User: The target is a beta/gamma crystallin 'Greek key' domain-containing protein from Strophariaceae: MHFTTKFSSLLLAIAASAFPAQAAVVSRHELAELSVVFFDDVSLTGASFSPDSLVQGVCNTLPGTWLDRAESVKVGPGFACTFFEFQGCEGPGTSLSGTVNELPMPSLYDNTESFSCNKQI

The starting nanobody, numbered sequentially along its chain, is: QLQLVESGGGLVQAGGSLRLSCTASGSADAMGWFRQGPGKEREFVAYIHISDVSTYYADSVKGRFTISRDNAKNTLYLQMNSLKSEDTAVYYCAARVDIDDKVYKVWGKGTRVTVSS

The predicted pose of the binder on its target:
């Protein structure tokens, strides 16, 4: 039942004719699964920040109040994110997925400034 | 506090070469170069991890720029060859320092590079 409605998942099937919009709407649940939550203490504790409106392959620079602050992260199922110690996803990146109870030291722990996410293959 | 002093900037013709230096007053676990062109945001140029000597370059400078370090002098170098007008910028040295489980980024004041056509 789940995949039979769709599609596909595939936005590429976005035949703009009547049904592609509904396929895109069904894919909204899969877009809601693209998530990352940053925590300012280890083991998913402390204050948290979850960027909204994430898009695969798009670089996200963290807001000023979260630069160089995160100590753990949770990446939504089915995705991996590459984290960078500089803004704009520049320099070396580290790909992580799932629950990361402690960001790698010294490159990312209290040092992450940007990230981008992609669906795992 | 770690201090970084850049030198070696100047005016050079397109196609020419220039070598930048950055002397650090103490130890760092990584060092690198960034640049900021007129009206642009600061961008990454090159970076080196001190412990394993891993190097990283922005795509725009690969094959033309070489980062290296003299550990005895605590000095970082950037050899810039085949310079282009788009390489005109203030070049900043940066260092990453890990002290007592805290990570700090330290920046130099910059050295200006102008590439004339």
């Amino acid at each position: 039942m789940h995949f039979t409605t769709k599609f596909s998942s595939l936005l590429l099937a976005i035949a703009a004719s009547a049904f592609p919009a509904q396929a895109a709407v069904v894919s909204r649940h899969e877009l809601a699964e693209l998530s990352v939550v940053f925590f300012d203490d280890v083991s998913l504790t402390g204050a948290s920040f979850s960027p909204d409106s994430l898009v695969q392959g798009v670089c996200n620079t963290l807001p000023g109040t979260w630069l160089d602050r995160a100590e753990s992260v949770k990446v939504g199922p089915g995705f991996a994110c590459t984290f960078f110690e500089f803004q704009g996803c520049e320099g070396p990146g580290t790909s992580l997925s799932g629950t990361v109870n402690e960001l790698p030291m010294p490159s990312l722990y209290d040092n992450t400034e940007s990230f981008s996410c992609n669906k795992q293959i | 506090q770690l201090q970084l002093v850049e030198s070696g900037g100047g005016l050079v013709q397109a196609g020419g070469s220039l070598r930048l230096s950055c002397t650090a007053s103490g130890s760092a676990d990584a060092m690198g170069w960034f640049r900021q062109g007129p009206g642009k945001e600061r961008e990454f140029v090159a970076y080196i991890h001190i412990s394993d000597v891993s190097t990283y370059y922005a795509d725009s400078v690969k094959g033309r720029f070489t980062i290296s370090r003299d550990n005895a002098k605590n000095t970082l170098y950037l050899q810039m060859n085949s310079l282009k007008s788009e390489d005109t910028a203030v070049y900043y040295c940066a260092a990453r320092v890990d002290i007592d489980d805290k990570v700090y980024k330290v920046w130099g004041k910059g050295t200006r590079v102008t590439v004339s056509s």

Expert: Every structure and binding outcome here is a prediction from a modelled interface, not a measurement.

User: In the first round, is the nanobody edit Val103→Thr likely to hurt the interaction?

Expert: Yes, it is predicted to hurt. Val103 rests against the target's Met105, Pro106 and Asn111. Threonine swaps a methyl for a hydroxyl, which may suit this largely nonpolar patch less well, though the variant cannot be placed reliably.

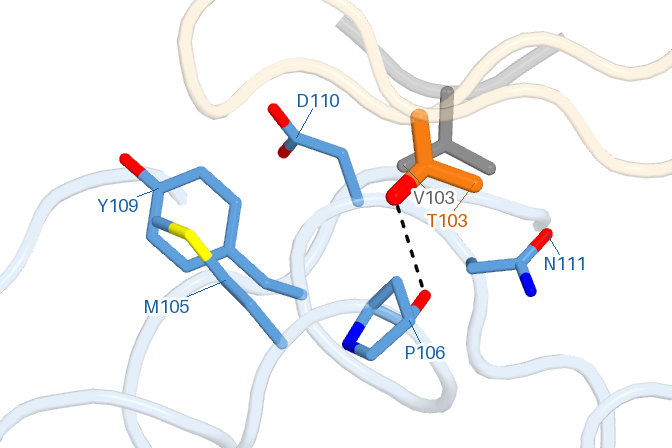
Val103→Thr, with the old side chain grey, the new one orange, and target residues including Met105, Pro106 and Asn111 blue. Dashes in these pictures mark polar contacts in a single prediction; the text goes by what most predictions agree on, which may be fewer bonds.

User: What affinity change is expected for Lys105→Met?

Expert: A predicted decrease. Lys105 forms salt bridges with the target's Asp68 and Glu113, hydrogen-bonds to Asn111 and the Glu85 backbone, and touches Phe86. The variant's binding geometry is uncertain, but methionine's lack of charge is a plausible cause.

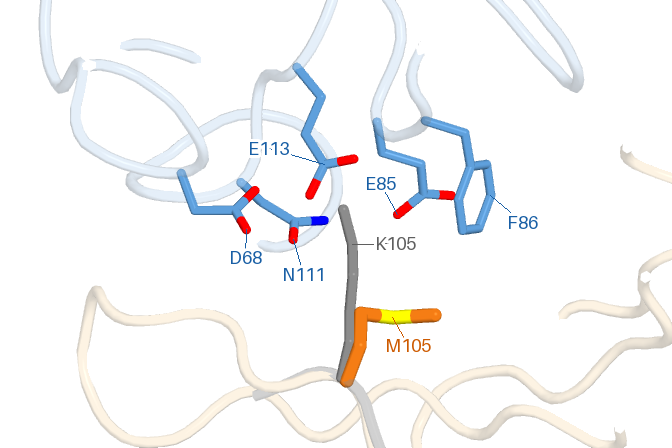
Lys105→Met overlaid on the earlier pose, with target Asp68, Glu85, Phe86, Asn111 and Glu113.

User: Is Asp29→Glu favourable or unfavourable for binding?

Expert: Unfavourable in the prediction, so the starting design remains the current lead. Asp29 only grazes the target's Pro106, and the longer glutamate yields no dependable complex. The contacts do not explain this loss.

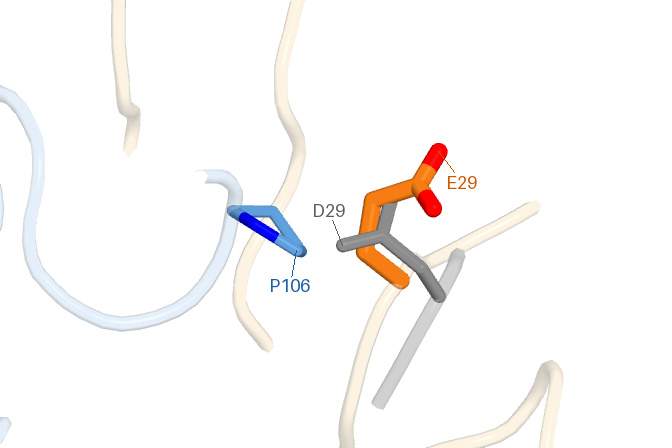
Asp29→Glu with target Pro106.

User: Would Asp98→Phe bind less well than the current lead?

Expert: No, it is predicted to bind better, and the edit is carried forward. Asp98 lies against the target's Pro106, while phenylalanine reaches Met105 as well. An aromatic ring probably suits these nonpolar side chains better than a carboxylate does.

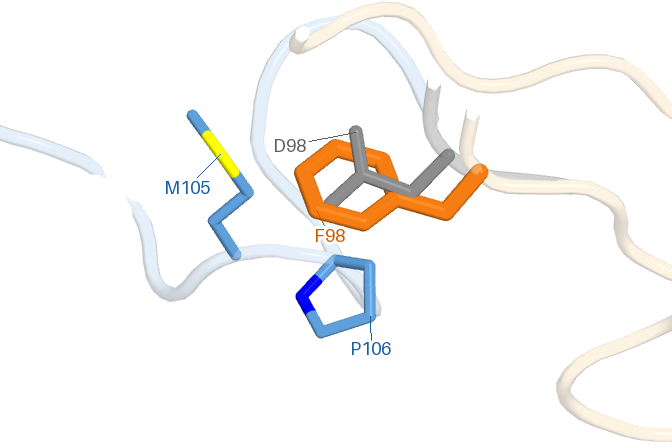
Asp98→Phe with target Met105 and Pro106.

User: With Phe98 in place, is Tyr47→Ile likely to hurt?

Expert: Yes, the predicted loss is large. In the current lead, Tyr47 hydrogen-bonds to the target's Glu85 and nestles against Glu85, Phe86 and Pro92. No convincing arrangement emerges with isoleucine, perhaps because it has neither the broad ring nor the hydroxyl.

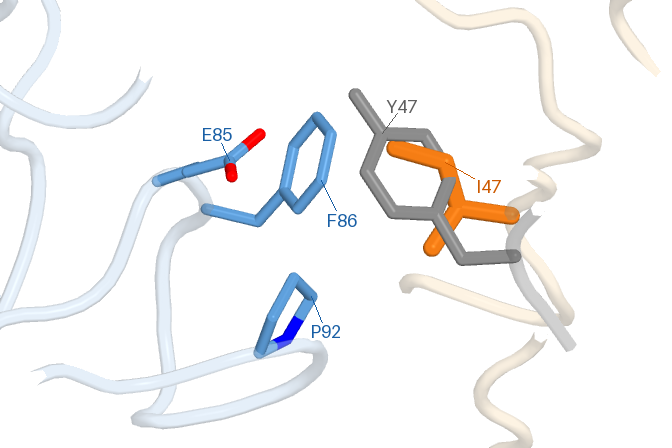
Tyr47→Ile with target Glu85, Phe86 and Pro92.

User: How is affinity expected to change with Tyr47→Arg?

Expert: It is expected to fall sharply. Arginine could in principle pair with the target's Glu85, but the variant has no trustworthy placement. Charge seems a poor substitute for a ring fitted against Phe86 and Pro92.

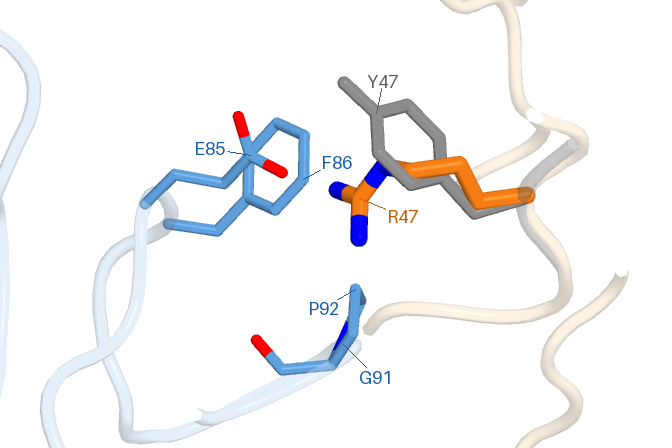
Tyr47→Arg overlaid on the earlier pose, with target Glu85, Phe86, Gly91 and Pro92.

User: Does Tyr56→Arg favour or disfavour binding?

Expert: It strongly disfavours predicted binding. Tyr56 leans on the target's Pro92, a common pairing of aromatic and proline rings. Flexible, charged arginine may fail to reproduce that fit, although its own contacts are unresolved.

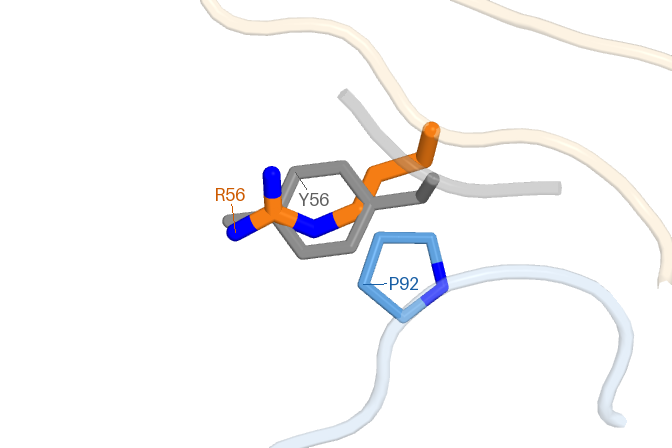
Tyr56→Arg with target Pro92.

User: Would Lys105→Asp bind less well than the current lead?

Expert: Yes, far less well, by prediction. Lys105 pairs with the target's Asp68 and Glu113, so aspartate would bring a negative charge to an acidic patch. Repulsion is a reasonable inference, without a reliable structure to confirm it.

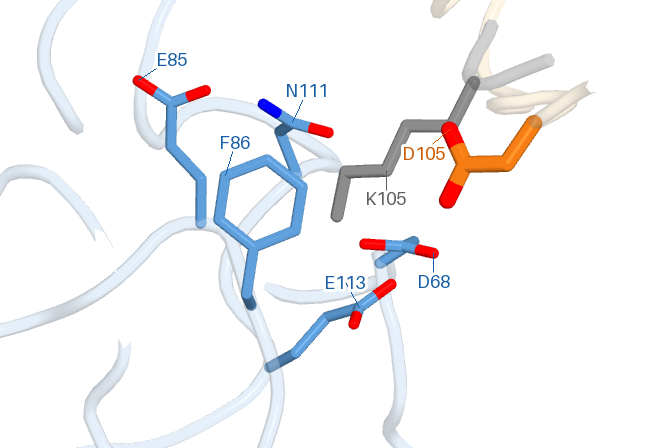
Lys105→Asp with target Asp68, Glu85, Phe86, Asn111 and Glu113.

User: Is Tyr47→Lys likely to weaken the interaction?

Expert: Yes, it is predicted to weaken it greatly. Where this variant sits is unclear. Like isoleucine and arginine, lysine removes the ring that meets the target's Glu85, Phe86 and Pro92, again suggesting that tyrosine's shape matters.

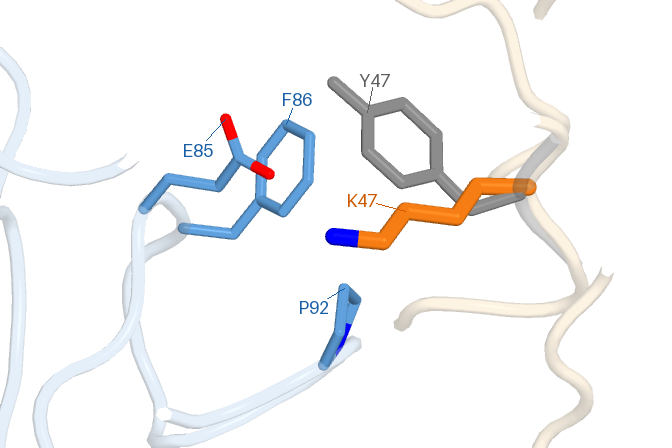
Tyr47→Lys overlaid on the earlier pose, with target Glu85, Phe86 and Pro92.

User: What should Arg96→Ile do to affinity?

Expert: A large decrease is expected. Arg96 makes a salt bridge with the target's Glu85 and contacts Pro106. The variant's orientation is uncertain, but short, uncharged isoleucine cannot make that bridge, which probably contributes.

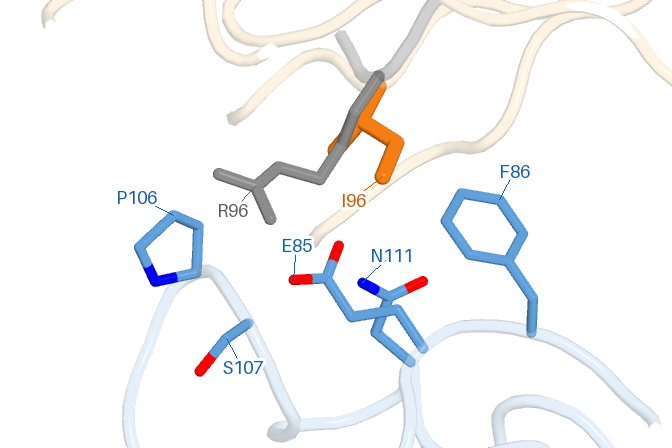
Arg96→Ile with target residues including Glu85 and Pro106.

User: Is Asp101→Arg favourable or unfavourable?

Expert: Favourable in the prediction, and it joins Phe98 in the current lead. Asp101 has no lasting contact, whereas arginine forms a salt bridge with the target's Glu102 and lies along Met105. Its length and positive charge both appear useful. Elsewhere, the nanobody's Tyr56 gains contact with target Gly91, while its Phe44 loses a backbone hydrogen bond to target Glu90.

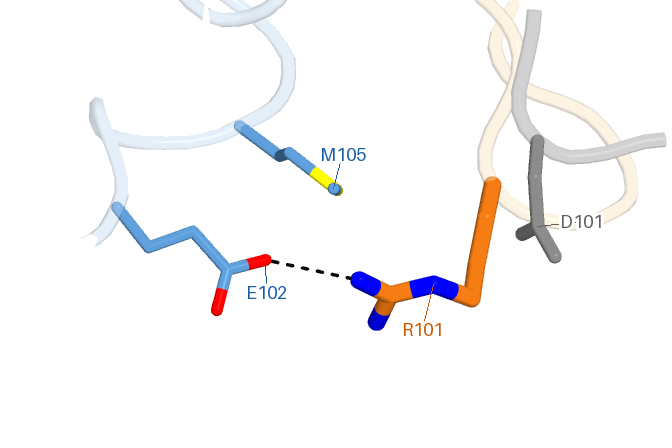
Asp101→Arg with target Glu102 and Met105.

User: Would adding His49→Ile make the current lead bind less well?

Expert: No, predicted binding improves, and the edit is kept. Histidine and isoleucine each just brush the target's Pro92, and the nanobody's Lys105 loses its hydrogen bond to the target's Glu85 backbone. The contacts leave this gain unexplained.

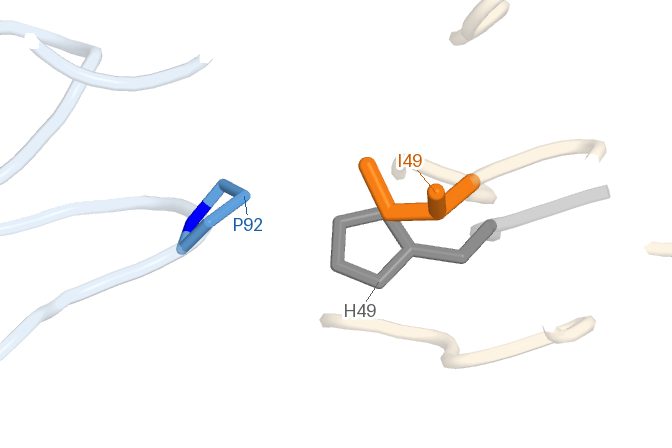
His49→Ile with target Pro92.

User: Is Lys105→Ser likely to hurt?

Expert: Yes, the computed loss is large. In the current lead, Lys105 hydrogen-bonds to the target's Asn111 and pairs with Glu113. Serine holds no steady contact, presumably being too short and uncharged. The nanobody's Arg96 also trades packing against target Glu85 and Pro106 for contacts with Phe86 and Asn111, and its Tyr47 stops packing against Glu85.

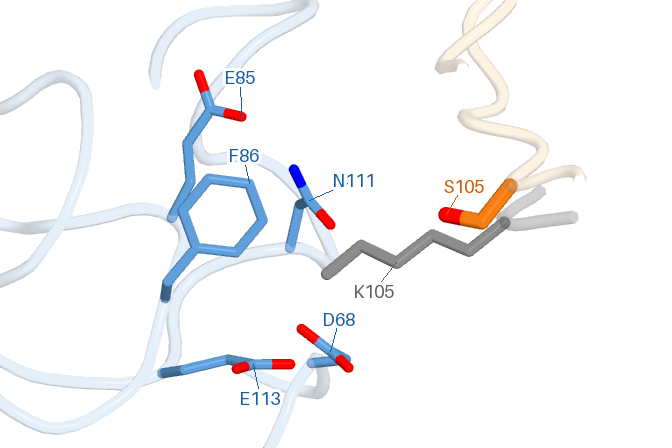
Lys105→Ser with target residues including Asn111 and Glu113.

User: What affinity change is expected for Arg96→Lys?

Expert: A predicted decrease. Lysine keeps the salt bridge to the target's Glu85, touches Phe86 and hydrogen-bonds to Asn111, but gives up arginine's packing against Glu85 and Pro106. The nanobody's Tyr47 also loses its packing against Glu85. Charge apparently does only part of arginine's job.

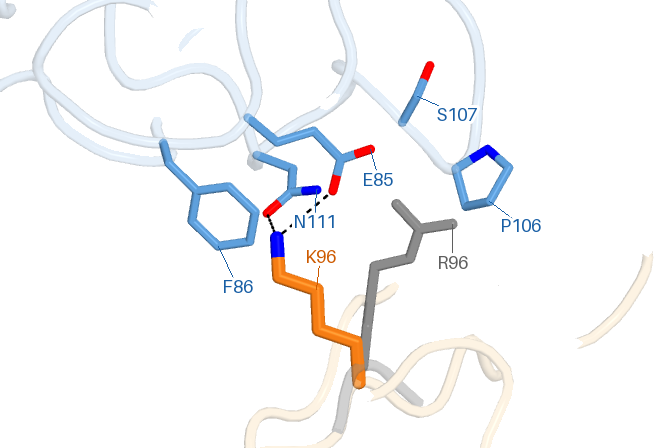
Arg96→Lys with target Glu85, Phe86, Pro106, Ser107 and Asn111.

User: Is Tyr104→Arg favourable or unfavourable?

Expert: Neither; it is predicted to be neutral, and the current lead keeps tyrosine. Neither side chain engages the target consistently, which probably explains the tolerance.

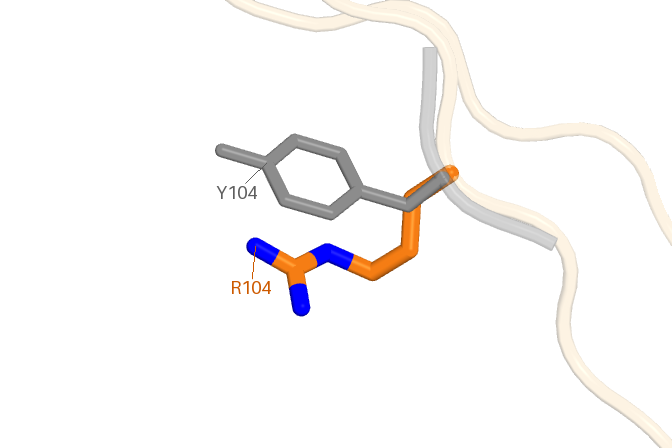
Tyr104→Arg, with no target residue near enough to be drawn.

User: Would Arg96→Ala bind less well than the current lead?

Expert: Yes, it is predicted to bind far less well. Alanine loses the salt bridge to the target's Glu85 and the packing against Glu85 and Pro106, while the nanobody's Phe98 loses contact with target Met105. Both uncharged replacements at position 96 cost more than lysine does, suggesting that the bridge matters.

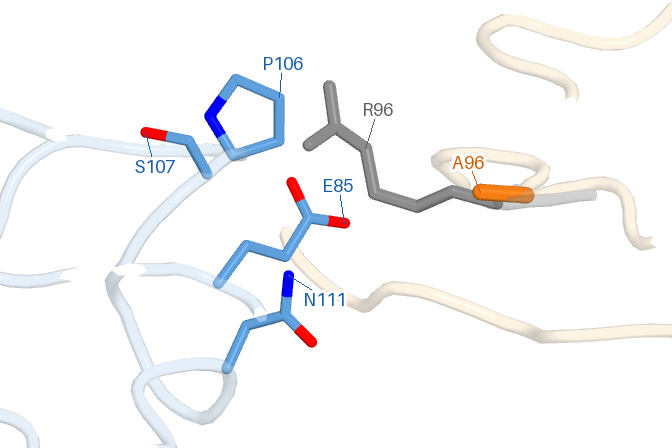
Arg96→Ala with target Glu85, Pro106, Ser107 and Asn111.

User: Which design comes out best overall?

Expert: The one carrying His49→Ile, Asp98→Phe and Asp101→Arg. It has a confidently modelled interface and is predicted to bind far better than the start: QLQLVESGGGLVQAGGSLRLSCTASGSADAMGWFRQGPGKEREFVAYIIISDVSTYYADSVKGRFTISRDNAKNTLYLQMNSLKSEDTAVYYCAARVFIDRKVYKVWGKGTRVTVSS

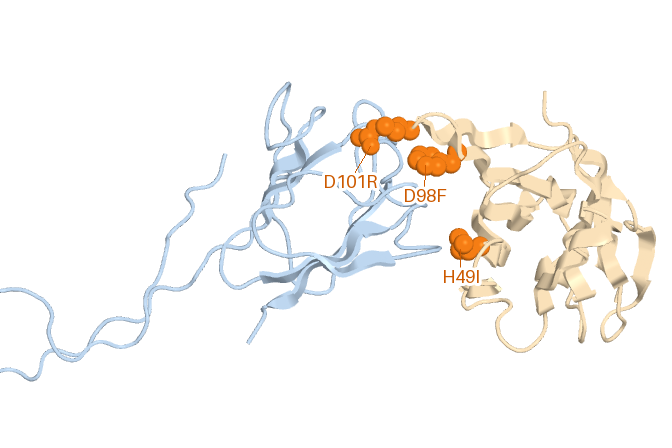
The final complex, with the target pale blue, the nanobody pale orange, and side chains that differ from the start as orange spheres.

User: What does this target want from a binder?

Expert: The predictions favour long, positive side chains facing the target's acids: Arg96 at Glu85, Arg101 at Glu102 and Lys105 at Glu113. They also favour aromatic and nonpolar packing, with the binder's Phe98 and Val103 on the target loop around Pro106, and its Tyr47 and Tyr56 around target Pro92. The binder's Phe34 and Phe44 meet target Phe86, though no round tests them. Isoleucine is preferred to histidine at binder position 49 for unclear reasons, and position 104 tolerates arginine.

The predictions argue against removing the binder's positive charge at 96 or 105, or replacing its tyrosine rings at 47 and 56. Even the conservative edits Arg96→Lys, Val103→Thr and Asp29→Glu lower predicted binding, so similar chemistry or size is no guarantee of a fit.